# Mutations in a helical minibinder against shikimate kinase

The target was shikimate kinase from Cytophagales: MKIYLIGMPGSGKTTLGRQLAEELLLLFVDLDKEIERQEGKSISQIFAEQGEDYFRQVESRLLTEWASSTKGFVMATGGGAPCFYNGMDTILKTGFSIFLDVPVSELLARLDRKTDRPLLHAADAAERREKITTMSHVRQPIYATANVTIHNADLPALLKAIHLKN

The starting design was an 83-residue minibinder: MKPELARQVDAVVARYEEGVRRTDALGPGAESLARYRVVLRRELLALHALAMGATPSEKAELAEVGRGFYQHAKRKIAYYAQQ

Let us begin with the site, which was mostly helical. One stretch of the target ran from Glu130 to Asn147, mixing nonpolar residues such as Met135, Val138, Pro141 and Ile142 with polar ones such as Thr134, His137, Arg139 and Thr145. The target's Cys83, Phe84, Met88 and Leu92 added more hydrophobic surface, and a strand contributed Phe99 and Asp101.

Every structure here, and every gain, loss or lack of change in binding, was estimated by computation rather than measured. Each variant carried one mutation in the binder and was compared with the best design so far, which we will call the reference. The starting design was the initial reference, and it could not be placed on the target with confidence.

## H48L

H48L replaced a histidine in the binder's second helix with leucine, and predicted binding was weaker. The mutation traded a ring that can form hydrogen bonds for a purely hydrophobic side chain. Neither design had a reliable position on the target, so we cannot trace the loss to a particular contact.

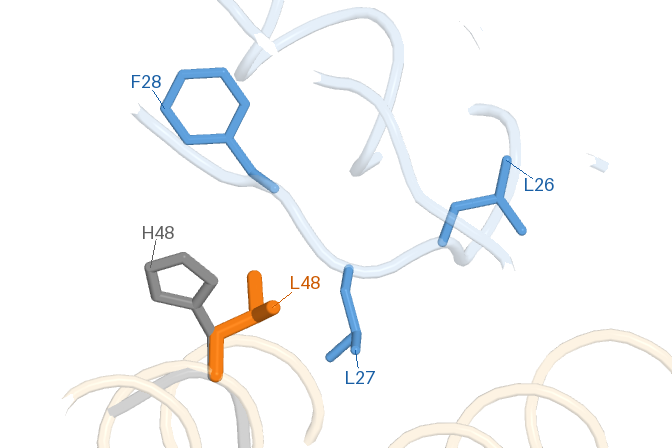
H48L, with the old binder laid onto the new pose, showing the old side chain in gray, the new one in orange and target residues Leu26, Leu27 and Phe28 in blue. In every panel, a dashed line is a polar contact in that particular model; the description keeps to bonds found in a majority of the models.

## L44Y

With L44Y, one turn earlier on the same helix, predicted binding weakened. Tyrosine is larger than leucine and carries a hydroxyl that is costly to bury without a partner. Either property may have mattered, but the binder's placement was uncertain both before and after.

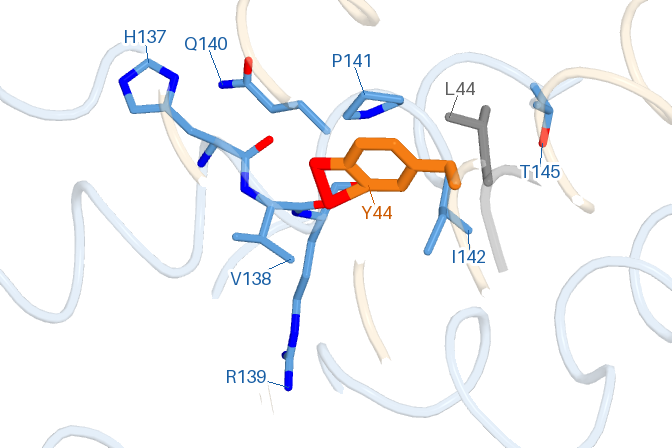
L44Y, shown with target residues His137 through Ile142 and Thr145.

## R41Y

R41Y put tyrosine in place of an arginine in the binder's second helix and gave weaker predicted binding. A flexible, positively charged side chain had become a stiff, neutral one. The complex remained poorly defined and offered no contacts to explain the result.

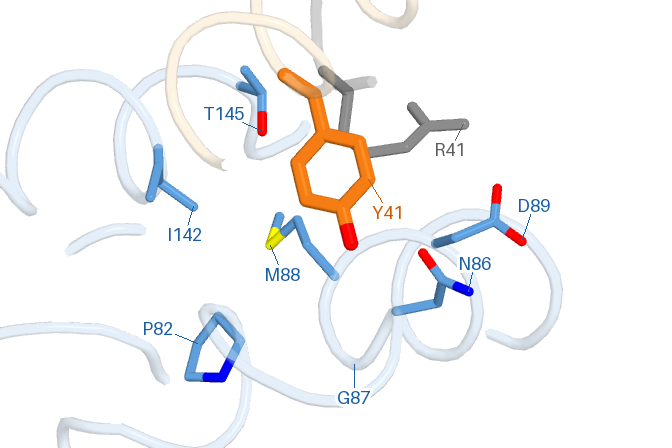
R41Y, with target residues including Pro82, Met88, Asp89, Ile142 and Thr145.

## R41T

R41T, at the same position, left predicted binding about the same. Threonine removed the charge just as tyrosine had, which suggests that tyrosine's penalty came from something else, perhaps its bulk. Without a dependable arrangement of the two proteins, that reading was tentative. The starting design remained the reference.

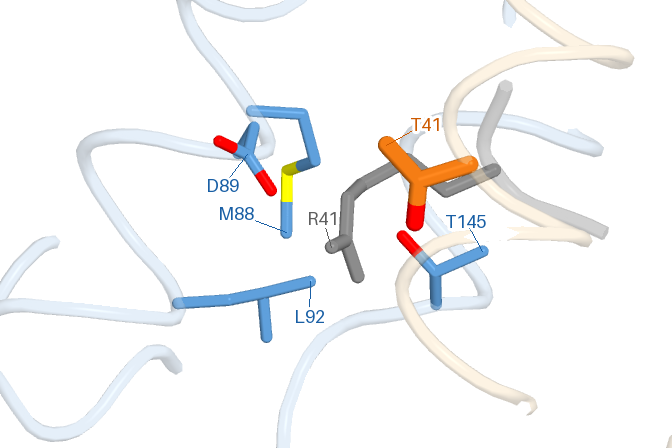
R41T, shown with Met88, Asp89, Leu92 and Thr145 of the target.

## R67S

On the binder's third helix, R67S weakened predicted binding. Serine is much shorter than arginine and less inclined to form a helix, so lost reach or a less stable helix could have contributed. Neither design settled clearly on the target, leaving the cause open.

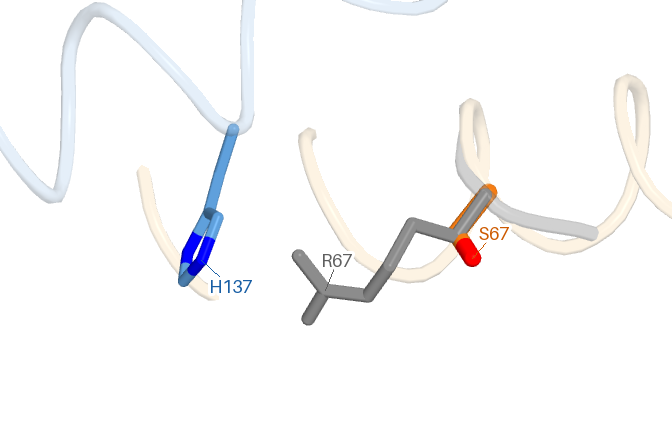
R67S, shown with the target's His137.

## A60R

A60R exchanged an alanine in the binder's third helix for arginine, and predicted binding became stronger. For the first time the binder took up a well-defined position, in which its Arg60 formed a salt bridge with the target's Glu130.

Think about what each side chain could offer a glutamate. Alanine has only a methyl group, whereas arginine carries a positive charge at the end of a long arm. That pairing plausibly helped favor one placement over the alternatives. A60R was carried forward in the new reference.

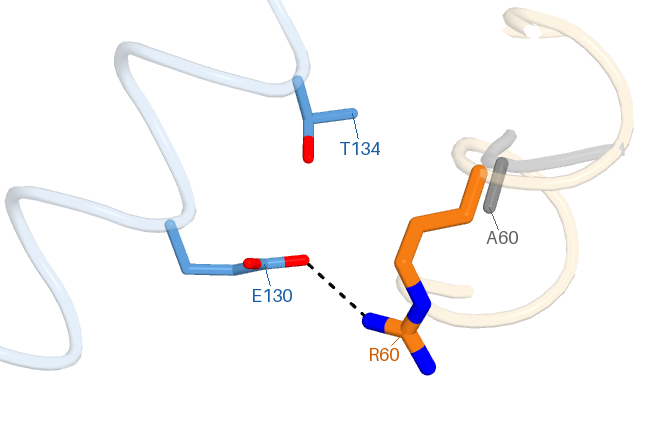
A60R, shown with target residues Glu130 and Thr134.

## H48Y

When H48Y was made in this reference, predicted binding was much weaker. The binder's His48 had rested against the target's Cys83, Phe84, Val138 and Ile142 while making a hydrogen bond to Arg139. With tyrosine there, the binder no longer had a reliable placement. Both side chains are aromatic and can form hydrogen bonds, but tyrosine is longer and holds its polar group farther out. It probably fitted poorly in a space that accommodated the smaller ring.

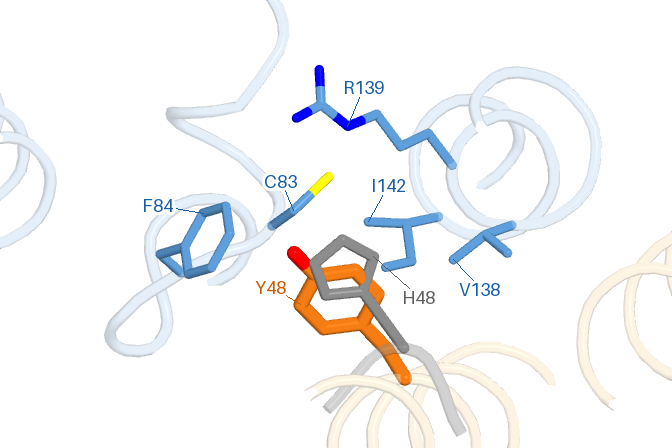
H48Y, with the target's Cys83, Phe84, Val138, Arg139 and Ile142.

## G66Y

G66Y introduced tyrosine at a glycine in the binder's third helix, and predicted binding weakened sharply. Gly66 had only grazed the target's Pro141, and the variant could not be positioned with any certainty. A light contact can look like room to grow, but glycine has no side chain, so even a glancing touch puts the backbone near the target. A large ring there likely obstructed the helix's approach.

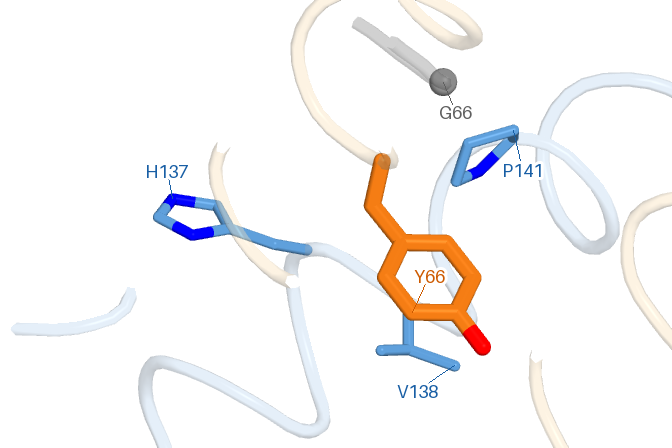
G66Y, shown with His137, Val138 and Pro141 of the target.

## R37K

R37K swapped arginine for lysine in the binder's second helix and made predicted binding much stronger. Arg37 had made no consistent contact with the target. Lys37 lay against the target's Thr145 and formed a hydrogen bond to the backbone of Ala146. Since the charge was unchanged, geometry is the likelier explanation: lysine's compact amino group may have suited a backbone carbonyl that arginine's broad, flat tip did not engage.

The rest of the interface shifted too. The binder gained packing from Leu40 to the target's Pro141, from His48 to Arg139 and from Met52 to Met135. It lost packing from His48 to the target's Val138, from Lys59 to Thr134 and from Ala63 to His137. Some of the benefit may therefore have come from a change in how the helices sat. The reference became R37K+A60R.

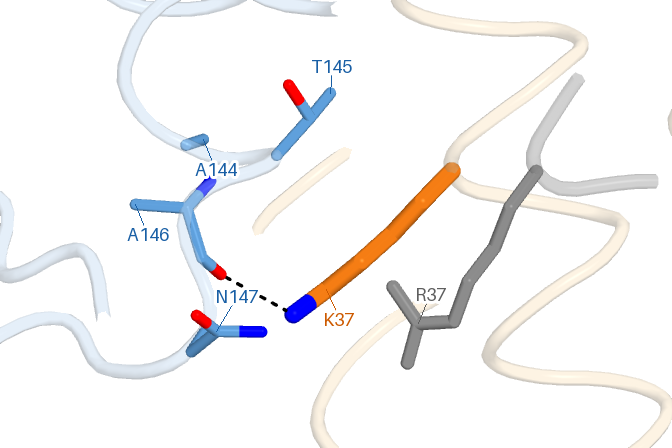
R37K, with target residues Ala144, Thr145, Ala146 and Asn147.

## Y70F

Y70F removed a single hydroxyl from the binder's third helix, and predicted binding was far weaker. Tyr70 had contacted the target's Phe99, Asp101, Gln140, Pro141 and Ala144, with a hydrogen bond to Asp101. Phenylalanine kept all of those partners except Asp101. This was an unusually clean comparison, and it pointed to the bond between hydroxyl and carboxylate as a major part of what tyrosine contributed.

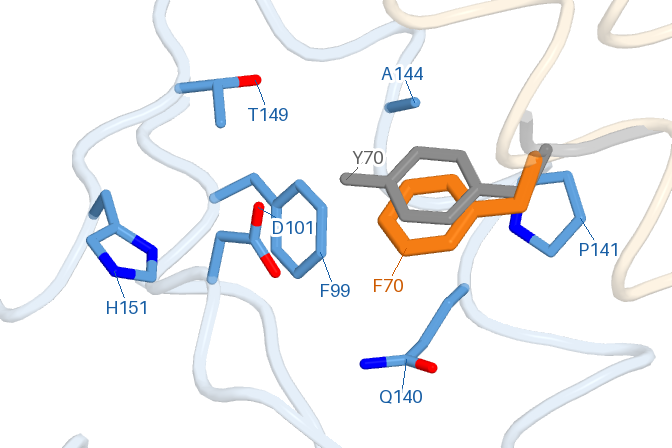
Y70F, with target residues including Phe99, Asp101, Gln140, Pro141 and Ala144.

## H48L

H48L, this time made in R37K+A60R, gave much weaker predicted binding. In the reference, the binder's His48 nestled among the target's Cys83, Phe84, Arg139 and Ile142 and was hydrogen-bonded to Arg139. With leucine, the complex lost its defined arrangement.

Leucine might seem a natural match for such hydrophobic neighbors, but its side chain cannot make that hydrogen bond. Taken with the earlier leucine and tyrosine variants, the result suggested that this position needed compact shape and well-placed polarity together.

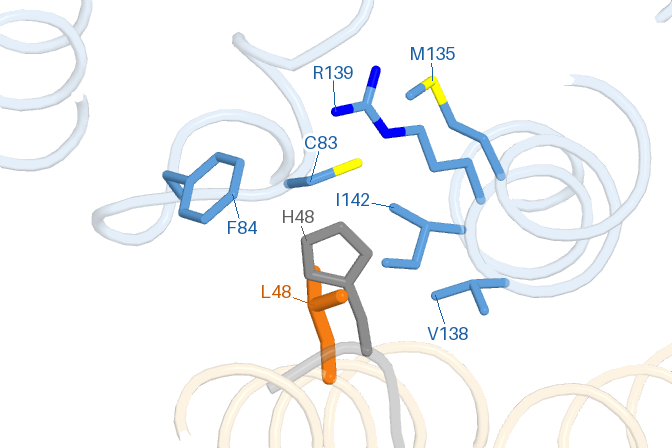
H48L, shown with the target's Cys83, Phe84, Met135, Val138, Arg139 and Ile142.

## R67K

After R67K, predicted binding was essentially unchanged. The binder's Arg67 had leaned on the target's His137, and lysine did the same. The substitution that mattered so much at binder position 37 brought no new interaction here, and either side chain apparently supplied enough surface. The reference kept its arginine.

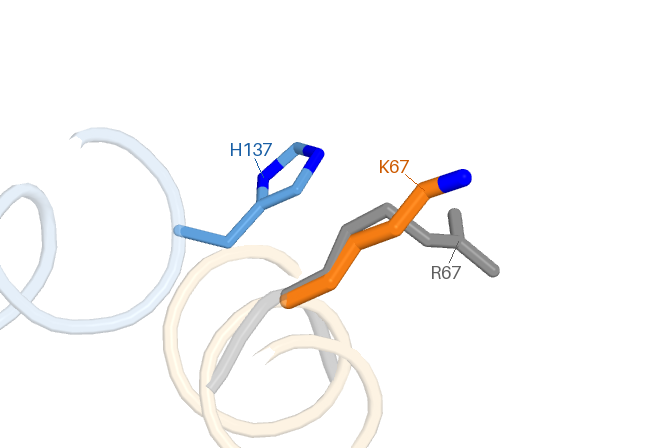
R67K, shown with His137 of the target.

## R60L

With R60L, predicted binding became far weaker. The binder's Leu60 still touched the target's Glu130, as arginine had, but the salt bridge was gone. Packing was also lost farther away, between the binder's Leu40, His48 and Tyr70 and the target's Pro141, Arg139 and Asp101, respectively. Arginine had now outperformed both alanine and leucine, supporting the idea that the charge pair helped seat the wider interface.

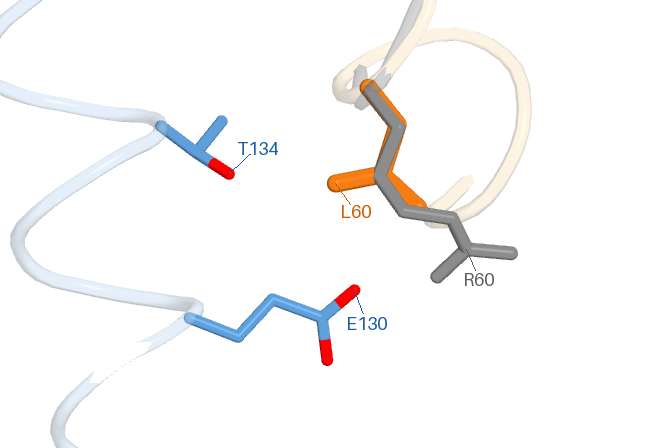
R60L, with the target's Glu130 and Thr134.

## A51F

A51F placed phenylalanine at an alanine in the binder's second helix, and predicted binding strengthened. Ala51 had reached only the target's Val138. Phe51 kept that contact and extended to Thr134 and Met135, a turn earlier on the target helix. All three offer nonpolar surface, and covering it with a broad ring probably accounted for the gain. Unlike binder position 66, this position apparently had room to spare. R37K+A51F+A60R became the reference.

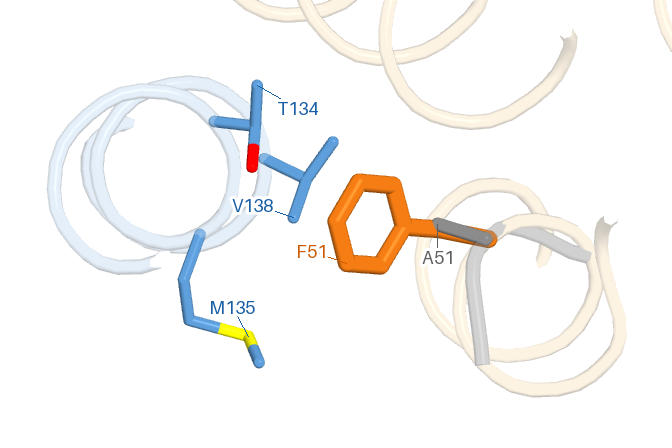
A51F, shown with target residues Thr134, Met135 and Val138.

## L40P

L40P, in the binder's second helix, led to weaker predicted binding. Leu40 had sat against the target's Pro141 and Thr145, whereas proline made no lasting contact. The binder's Arg41 also lost touch with the target's Leu92, although its Phe69 picked up a contact with Pro141. Proline lacks the backbone hydrogen that helical bonding requires, so it may have distorted the helix as well as removing leucine's packing.

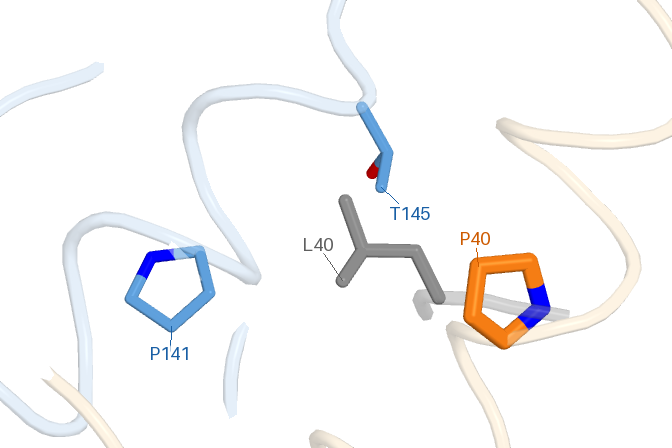
L40P, with Pro141 and Thr145 of the target.

## K37Q

K37Q changed the binder's lysine to glutamine, and predicted binding weakened greatly. Gln37 found no stable partner, giving up both the contact with the target's Thr145 and the hydrogen bond to the Ala146 backbone. The binder's Leu40 also came away from the target's Pro141 and Thr145, and its Tyr70 lost the hydrogen bond to Asp101.

Glutamine can donate hydrogen bonds, and arginine adds a positive charge, yet neither matched lysine. Its particular combination of reach and a small charged tip seems to have been what counted.

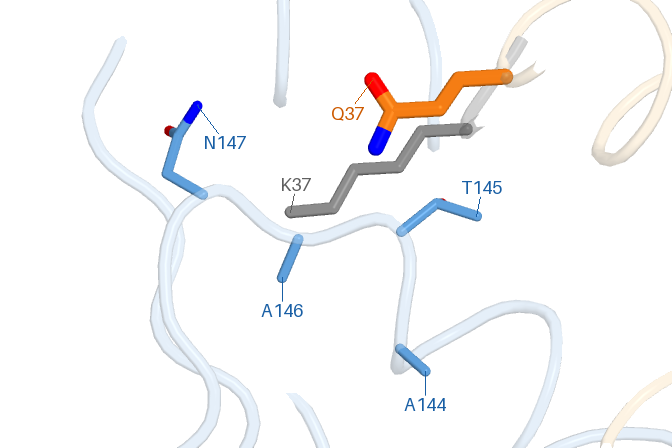
K37Q, shown with target residues Ala144 through Asn147.

## R67D

R67D reversed a charge on the binder's third helix, and predicted binding stayed about level. Asp67 contacted the target's His137 just as arginine had. With arginine, lysine and aspartate all tolerated, the sign of the charge appeared unimportant. Serine's earlier loss might have reflected its small size or the different design in which it was made. The reference was unchanged.

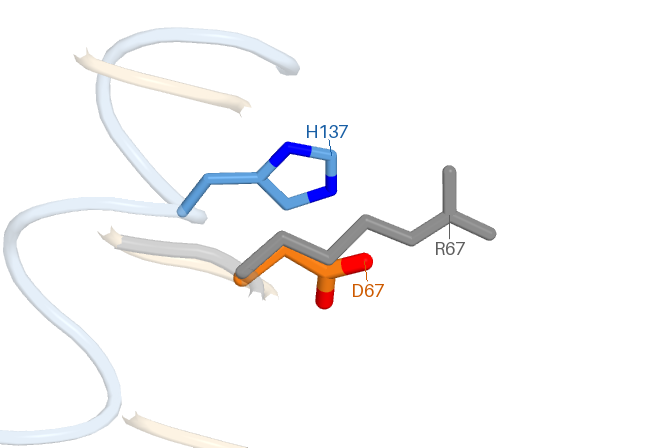
R67D, with target residue His137.

## The resulting design

The best design overall was R37K+A51F+A60R: MKPELARQVDAVVARYEEGVRRTDALGPGAESLARYKVVLRRELLALHALFMGATPSEKRELAEVGRGFYQHAKRKIAYYAQQ

Its predicted binding was much stronger than that of the starting design, and its interface, formed by the second and third helices, was modelled with confidence.

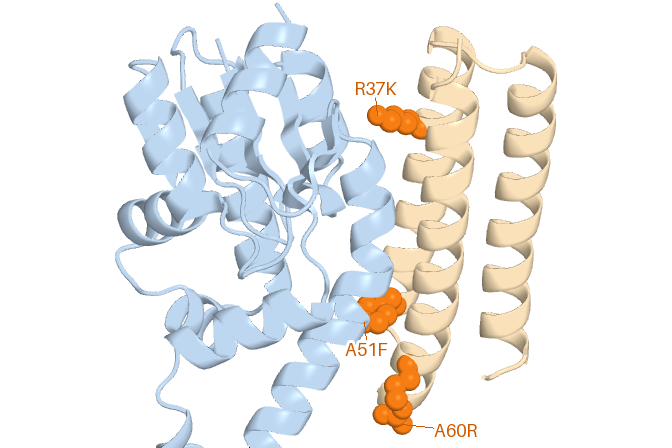
The whole final complex, with the target in pale blue, the binder in pale orange and the side chains changed by R37K+A51F+A60R as orange spheres.

## What this target wanted from a binder

The predictions favored four specific polar side chains on the binder: lysine at 37 for the target's Ala146 backbone, histidine at 48 for Arg139, arginine at 60 for Glu130 and tyrosine at 70 for Asp101. Every alternative tried at these positions gave weaker predicted binding, even close chemical relatives.

They also favored a hydrophobic face along the binder's second helix, with leucine at 40 against the target's Pro141 and Thr145, and phenylalanine at 51 across Thr134, Met135 and Val138. In the final model, the binder's Leu44, Leu45 and Met52 extended that face over the target's Cys83, Phe84, Met135, Pro141 and Ile142, though positions 45 and 52 were never varied. The binder's Arg41 lay against the target's Met88, Leu92 and Thr145, but was varied only while the placement was uncertain. Binder position 67 accepted either charge.

As for what to avoid, the predictions disfavored tyrosine at binder positions 48 and 66, proline at 40 and any loss of the four polar pairings. With less structural support, they also disfavored tyrosine at 41 or 44 and serine at 67. They favored added bulk where it reached more target surface and left those pairings intact.